# Fitting an antibody to the surface of acyl carrier protein

This site on bacterial acyl carrier protein mixes many acidic side chains with a few basic and hydrophobic ones. Covering it strips water from charged groups, so a binder must repay that cost while fitting the helices and loops beneath. Every structure and binding effect described here is a computational prediction, not a measurement.

Target sequence: MDKNQINQEVTDLLVKLFELDAADITPESRLYEDLELDSIDAVDMVVHLQKRTGKKIRPEMFRSVRTVQDVVDAVEQLIHEG

Starting antibody Fv: VH: QVQLQQPGSELVRPGASVKLSCKASGYTLTYSLIHWVKQRPGQGLEWIGNIRASRGKINYNEKFKRKATLTVDTSSNTAYMELSSLTSEDSAVYFCTVRRGVYWGQGTSVTVSS VL: DVVMTQTPLSLPVSLGDQASISCRSSQSVVNDEGIIRLHWYLQKPGQSPKLLIYKASNRLSGVPDRFSGSGSGTDFTLKISRVEAEDLGVYFCSQSKQLPHTFGGGTKLEIK

Computed backbone of the complex, before any changes:
């Protein structure tokens, strides 16, 4: 799974989970300030990323995640560890 | 502190139009999804539609598609709803709300009177 | 449209009572990702609605823990473990699973 495919999956998930418009989601989009997520939304995002990747997501991987690109990078790292 | 400022009341004539404002302070509308909700006296809440400020994309409840026009001016941080061809059935309180219902305006009471 | 039906329409209580409010939807309000798109609001007289519970069971920050939400699919419940004077008003459920978003008819929580 390449980085473009990971970006597409993350974007599709954000649209479906949080009623977002794919056109407003950019790599620089900040999860809390720009996309209006809260801590419970972040948990929902992590749960569904685990379902889509089949990988267990470690909490420290998301401790410093702030932007969409940070999510994509964390998922890429997770996939390549396996 | 987040506030959505709406005029308290509007008195309008049948057949006229009114443009209701929702000005945000402490909250930037640029990427927000702004919803509008109608409440008639003694009745429940009706979702009118929403507008995504970043691109102006609108979803209307079909019931209100010929009644309401939603706009947003990001430079003034203000959302608007225009109601046209007013009748007594349009007499209601109209709310704006953002952040998936976390923040609400105080509502504008529209009275349509001859 | 998804029809939201609340019961009871009026719920008289004494302060300190437990209260329970039901909301049923005409079709599932759970989306393809398994997220429940059902929310609860309180509207006090002369005020705007205030969000209490989102996604069926999650309390908004600042909402007292005497409020709890439960349910799935089409059947949902809001419970208040010990009613206080500030809890009086009209409770609405709402769904945001599909357009148009729709609200229940409301349940008035009032003193006996």
């Amino acid at each position: 799974m390449d980085k473009n495919q990971i970006n597409q999956e993350v974007t599709d998930l954000l649209v479906k989970l949080f009623e977002l418009d794919a056109a407003d989601i950019t790599p620089e989009s900040r999860l809390y300030e720009d996309l209006e997520l809260d801590s419970i939304d972040a948990v929902d995002m992590v749960v569904h990323l685990q379902k889509r990747t089949g990988k267990k997501i470690r909490p420290e991987m998301f401790r410093s995640v702030r932007t969409v690109q940070d999510v994509v990078d964390a998922v890429e790292q997770l996939i390549h560890e396996g | 502190q987040v506030q959505l400022q709406q005029p308290g009341s509007e008195l309008v004539r049948p057949g006229a139009s009114v443009k209701l404002s929702c000005k945000a302070s402490g909250y930037t509308l640029t990427y927000s999804l702004i919803h509008w909700v109608k409440q008639r006296p003694g009745q429940g809440l009706e979702w009118i539609g929403n507008i995504r400020a970043s691109r102006g994309k609108i979803n209307y409840n079909e019931k209100f598609k010929r009644k309401a026009t939603l706009t947003v001016d990001t430079s003034s941080n203000t959302a608007y709803m225009e109601l046209s061809s007013l009748t007594s059935e349009d007499s209601a309180v109209y709310f704006c709300t953002v952040r998936r219902g976390v923040y609400w305006g105080q509502g504008t009471s529209v009275t349509v009177s001859s | 449209d998804v029809v939201m039906t609340q019961t009871p329409l009026s719920l008289p209580v004494s302060l300190g009572d437990q209260a329970s409010i039901s909301c049923r939807s005409s079709q599932s309000v759970v989306n393809d990702e398994g997220i429940i798109r059902l929310h609860w609001y309180l509207q006090k007289p002369g005020q705007s609605p205030k969000l209490l519970i989102y996604k069926a069971s999650n309390r908004l920050s600042g909402v007292p823990d005497r409020f709890s939400g439960s349910g799935s699919g089409t059947d949902f419940t809001l419970k208040i473990s010990r009613v206080e004077a500030e809890d009086l008003g009209v409770y609405f459920c709402s769904q945001s699973k599909q357009l148009p978003h729709t609200f229940g008819g409301g349940t008035k929580l009032e003193i006996k």

Numbering is sequential along each chain. Binder residues are labelled heavy or light, and each candidate is made from the baseline, the best design so far, and compared with it.

## Heavy S to R at position 32 and R to A at position 99

If both changes are applied, binding is predicted to go down. In the baseline, heavy S32 hydrogen-bonds to target E36, while heavy R99 lies against E36 and bonds to the backbone of target L37. The candidate has no reliable pose, so neither change can be singled out. The baseline stays.

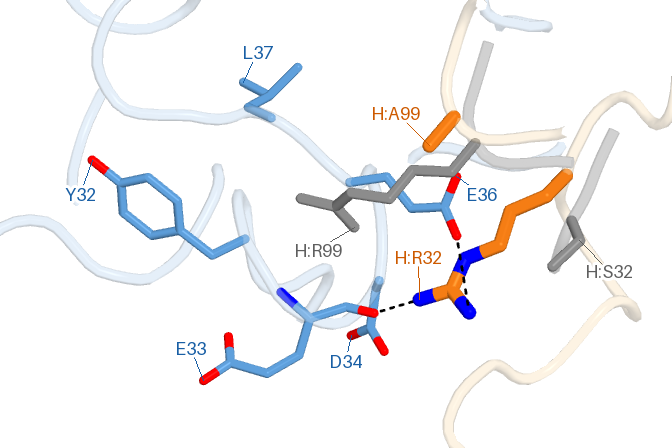
Heavy S to R at position 32 and R to A at position 99 near target E36 and L37, with old side chains gray, new ones orange and target residues blue. Throughout, dashed lines are the polar contacts of just the one model drawn; the text follows the consensus of the predictions, so the two can differ.

## Light K to R at position 55

This change leaves the antibody about as good a binder in the prediction, and is not kept. Light K55 forms salt bridges with target D41 and D44, whereas arginine reaches only D44. Light E33 also loses its packing against target L17 and its backbone bond to target H48. Retaining the charge may be enough to make these losses tolerable.

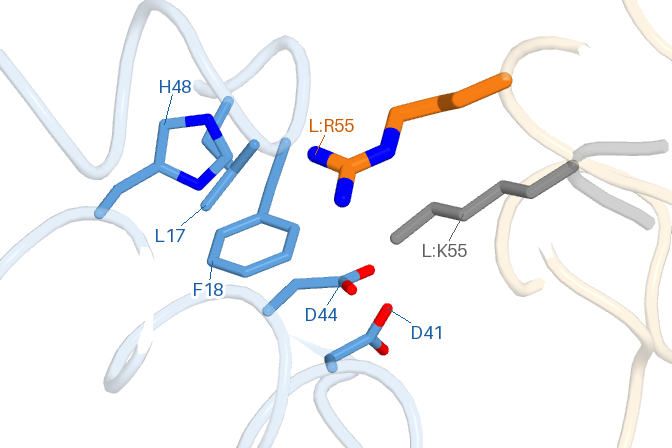
Light K to R at position 55, with target D41, D44 and H48.

## Heavy R to H at position 52 and light Y to E at position 54

This variant is expected to bind less strongly and is set aside. Heavy R52 pairs with target D24 and bonds to the E19 backbone; light Y54, a framework residue, bonds to target D38 and rests on I40. No dependable pose emerges, but removing a positive charge and adding a negative one plausibly suits this acidic surface poorly.

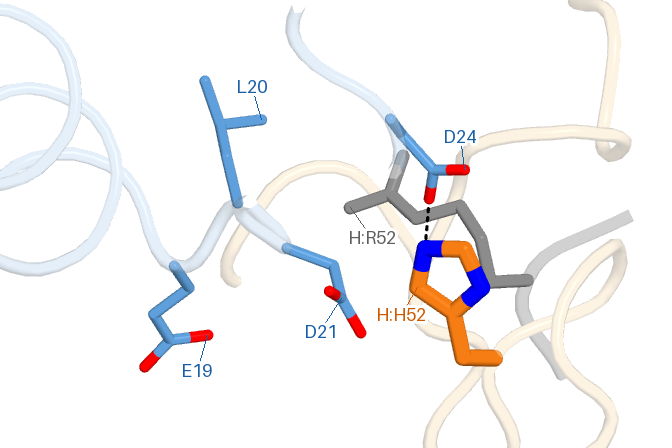
Heavy R to H at position 52, with target E19, D21 and D24.

## Heavy L to K at position 33 and R to Q at position 99

Once these changes are made, the modelled antibody binds more loosely, so the baseline stands. Heavy L33 only grazes target E19, while heavy R99 engages target E36 and L37. The new contacts are uncertain. Loss of heavy R99 is a suspect because two weaker candidates share it, though neither isolates it.

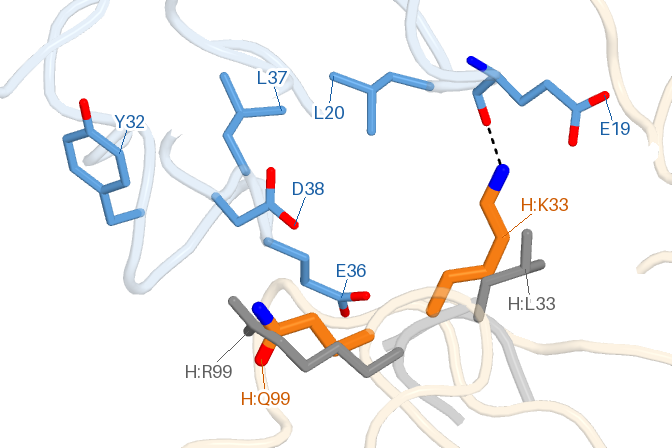
Heavy L to K at position 33 and R to Q at position 99, with target E19, E36 and L37.

## Light R to F at position 37

If this change is applied, predicted binding goes up, and the candidate becomes the baseline. Light R37, in CDR-L1, hydrogen-bonds to the backbone of target K16 and L17. Phenylalanine gives up those bonds and packs against target E19, while heavy S54 loses its bond to target D24. The ring may be cheaper to bury than a positive charge beside target K16.

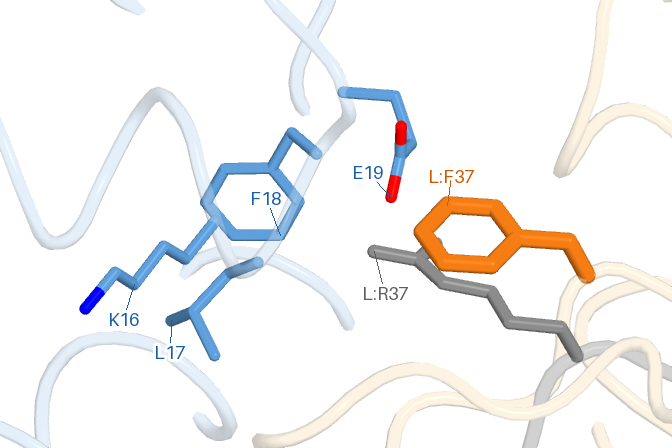
Light R to F at position 37, with target K16, L17 and E19.

## Heavy Y to K at position 31 and light E to L at position 33

The pair leaves the antibody a stronger predicted binder, and both changes carry forward. Heavy K31 keeps tyrosine's packing against target D34 and adds a salt bridge to it. Light L33 still lies against target K16 and L17, but gives up glutamate's contacts with target H48 and salt bridge to target R52. Heavy R100 gains a bond to the target E36 backbone. The benefit could come from the new charge pair, the more hydrophobic contact, or both.

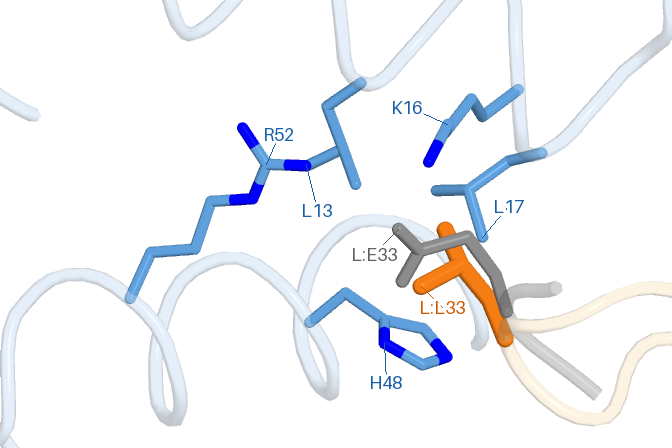
Light E to L at position 33, with target K16, L17, H48 and R52.

## Heavy Y to F at position 27 and R to Y at position 99, with light N to K at position 31

This variant is predicted to bind far less strongly and is dropped. In the baseline, heavy Y27 bonds to target E36, heavy R99 to the backbone of target Y32 and L37, and light N31 to the backbone of target K16. The candidate cannot be placed reliably. The missing hydroxyl, the missing arginine and a new positive charge near target K16 are all possible causes.

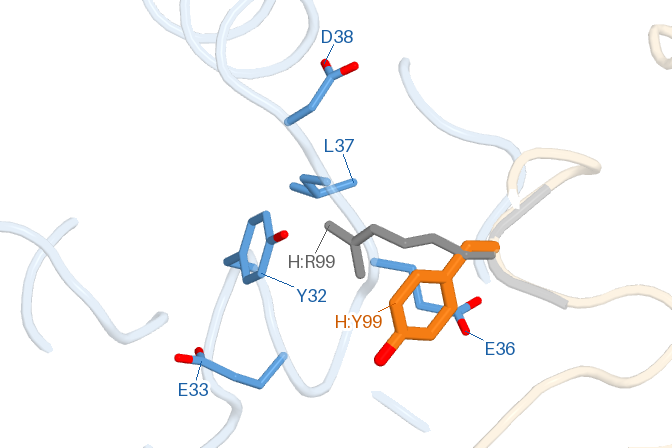
Heavy R to Y at position 99, laid onto the earlier design's pose, with target Y32, E36 and L37.

## Heavy R to D at position 52 and S to G at position 54, with light L to R at position 33

Once all three are in place, computed binding is much looser, and the baseline is retained. Heavy R52 pairs with target D24, which heavy S54 scarcely reaches, and light L33 covers target K16 and L17. Without a trustworthy pose, repulsion is only an inference: aspartate would face an acid, and arginine a lysine.

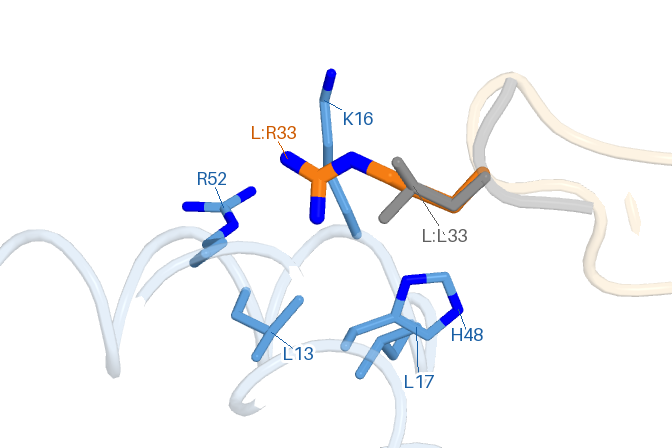
Light L to R at position 33, laid onto the earlier design's pose, with target K16, L17 and R52.

## Heavy Y to R at position 27 and light Y to H at position 54

If these changes are applied, binding is expected to fall, so neither is kept. Heavy R27 turns a hydrogen bond with target E36 into a salt bridge. Light H54 loses tyrosine's hold on target D38 and only brushes I40, D41 and D44. The pose shifts, adding heavy-chain contacts to target E19 but separating heavy K31 from target D34. The losses appear to outweigh the gains.

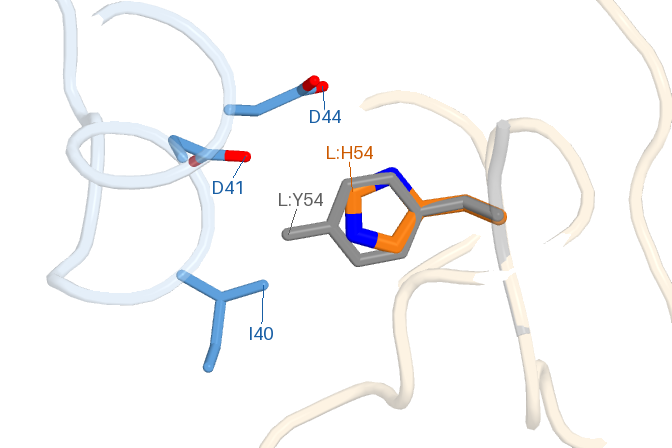
Light Y to H at position 54, with the old binder laid onto the new pose near target I40, D41 and D44.

## Heavy Y to N at position 27 and light D to P at position 32

These changes leave a far weaker binder in the prediction, and the baseline holds. Heavy Y27 bonds to target E36, while light D32 makes only glancing contact with target K16. No clear pose is available to explain the drop. Asparagine may be too short, or proline may distort CDR-L1.

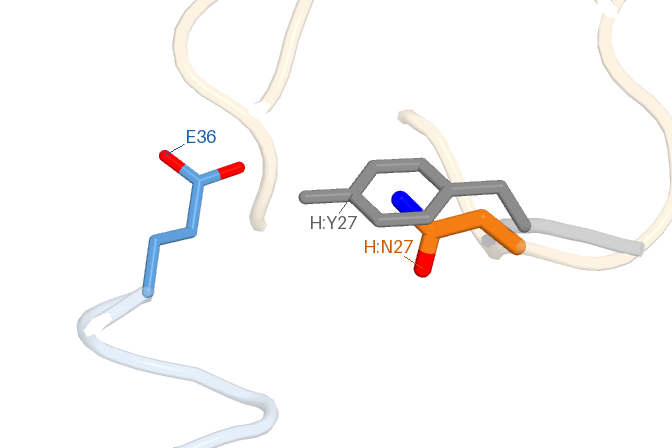
Heavy Y to N at position 27, laid onto the earlier design's pose, with target E36.

## Light N to D at position 31, K to W at position 55 and K to R at position 97

This variant is predicted to bind more strongly and becomes the baseline. Light D31 replaces a bond to the target K16 backbone with a salt bridge to its side chain. Light W55 trades salt bridges with target D41 and D44 for packing against L17, D44 and H48. Light K97 grazes target E19, whereas its replacement has no lasting contact.

The pose shifts: heavy L33, H35 and R52 engage target E19, while heavy Y27 and K31 release target E36 and D34. Charge matching and a broad aromatic face plausibly help, but their contributions cannot be separated.

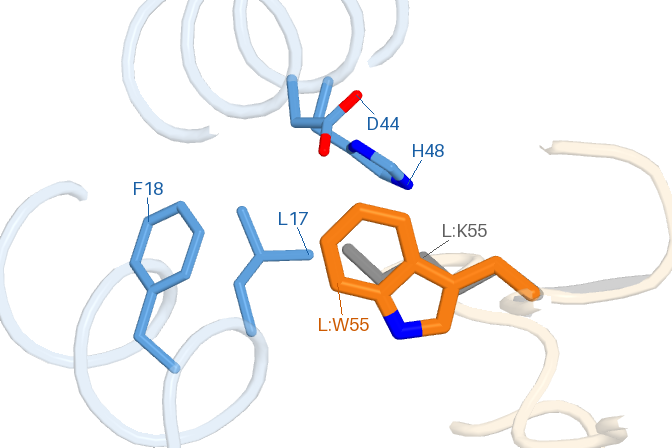
Light K to W at position 55, with the old binder laid onto the new pose near target L17, D44 and H48.

## Heavy R to N at position 99 and light D to N at position 31

Once both changes are made, the antibody is expected to bind much more loosely, so they are discarded. Heavy R99 now forms salt bridges with target D38 and D41, and light D31 with target K16. The candidate's pose is unresolved, but neutral asparagines cannot preserve these charge pairs, which may explain the loss.

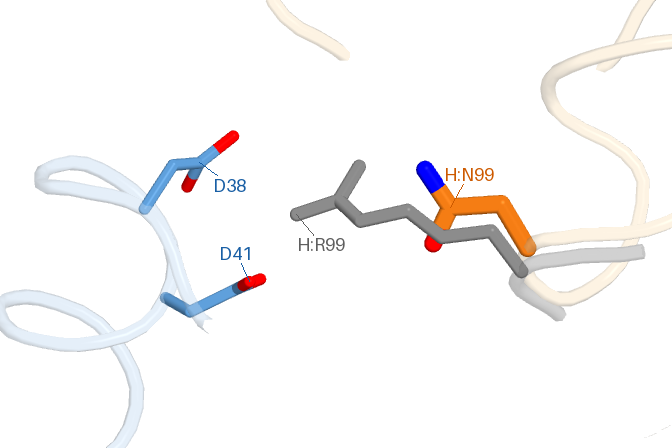
Heavy R to N at position 99, laid onto the earlier design's pose, with target D38 and D41.

## Heavy R to F at position 52 and R to E at position 100

If this pair is applied, predicted binding falls sharply, and the baseline stays. Heavy R52 bonds to the target E19 backbone and lies against L20 and D21. Heavy R100 bonds to the target F18 backbone, packs against F18 and E19, and pairs with D41. No reliable pose results. Neither new side chain can donate those bonds, and glutamate may repel target D41.

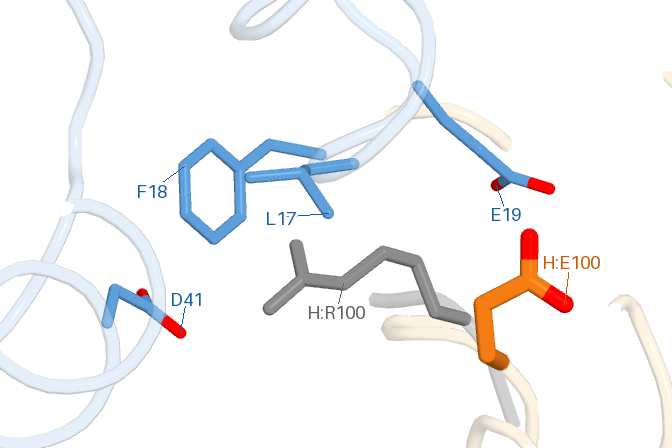
Heavy R to E at position 100, laid onto the earlier design's pose, with target F18, E19 and D41.

## Heavy S to A at position 32 and G to S at position 101

These changes leave the antibody a stronger computed binder, and both join the baseline. Neither position contacts the target steadily, before or after. Elsewhere, the light D32 backbone gains a bond to target R52, and heavy R55 stops packing against target A23. The contacts do not clearly explain the gain; an effect on loop shape is possible.

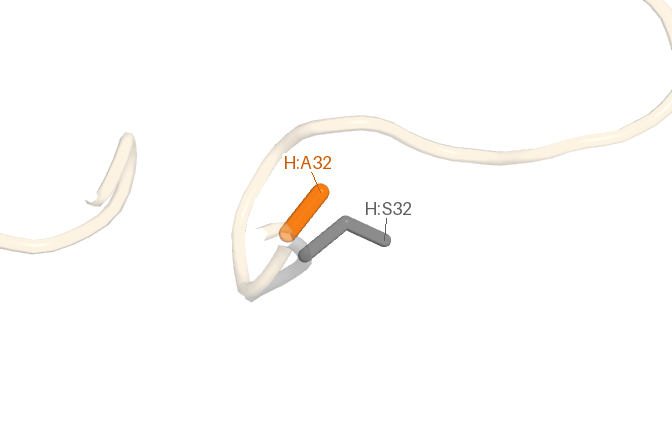
Heavy S to A at position 32, with no target residue close enough to draw.

## Heavy H to Y at position 35 and R to K at position 52

This variant is expected to bind less strongly and is not carried forward. Heavy Y35 keeps the hydrogen bond to target E19 and adds packing. Heavy K52 gains a salt bridge to target D21 but loses arginine's packing and its bonds to the target E19 and L20 backbone. Among other rearrangements, heavy K31 and R100 also lose bonds to the target backbone. Charge alone may not replace arginine's hydrogen bonding, though the bulkier tyrosine could also be responsible.

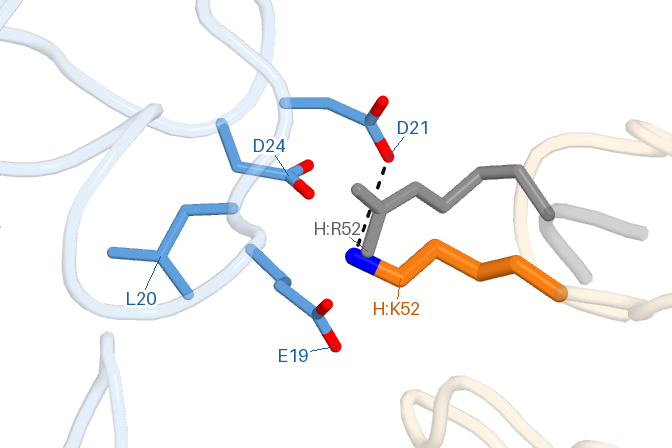
Heavy R to K at position 52, with target E19, L20 and D21.

## The resulting design and what the target favors

The best design is the baseline completed by heavy A32 and S101. It also carries heavy K31 and light D31, L33, F37, W55 and R97, and is predicted to bind far more strongly than the start.

Final sequence: VH: QVQLQQPGSELVRPGASVKLSCKASGYTLTKALIHWVKQRPGQGLEWIGNIRASRGKINYNEKFKRKATLTVDTSSNTAYMELSSLTSEDSAVYFCTVRRSVYWGQGTSVTVSS VL: DVVMTQTPLSLPVSLGDQASISCRSSQSVVDDLGIIFLHWYLQKPGQSPKLLIYWASNRLSGVPDRFSGSGSGTDFTLKISRVEAEDLGVYFCSQSRQLPHTFGGGTKLEIK

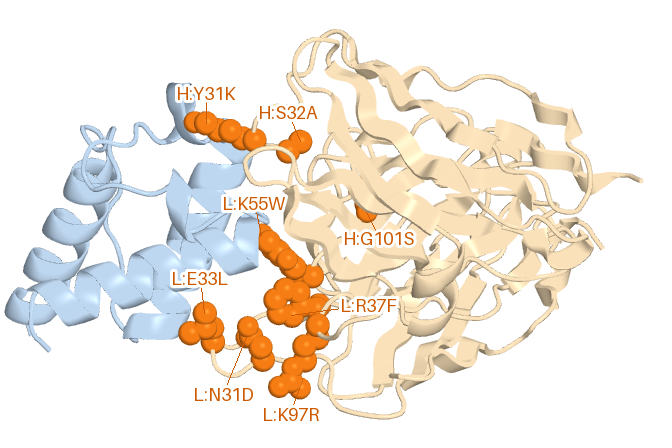
The whole final complex, with the target pale blue, the binder pale orange and side chains that differ from the start as orange spheres.

On the heavy chain, the predictions favor arginines that meet the target's acids and backbone. Heavy R99 and R100 cover target D38, D41 and F18, heavy R52 bonds to target E19 and L20, and heavy R55 pairs with target D21 and D24. Heavy L33 and H35 add packing and a hydrogen bond at target E19.

On the light chain, they favor acids at positions 31 and 32 facing target K16, with hydrophobic or aromatic side chains at 33, 35, 37 and 55 around target K16, L17 and H48. Light Y54 and N58 supply hydrogen bonds to target D44. Only light F37 shows its benefit in isolation.

The predictions disfavor candidates that replace heavy R52, R99 or R100, heavy Y27 or light Y54, or that put like charges face to face, although all of that evidence comes from combined changes.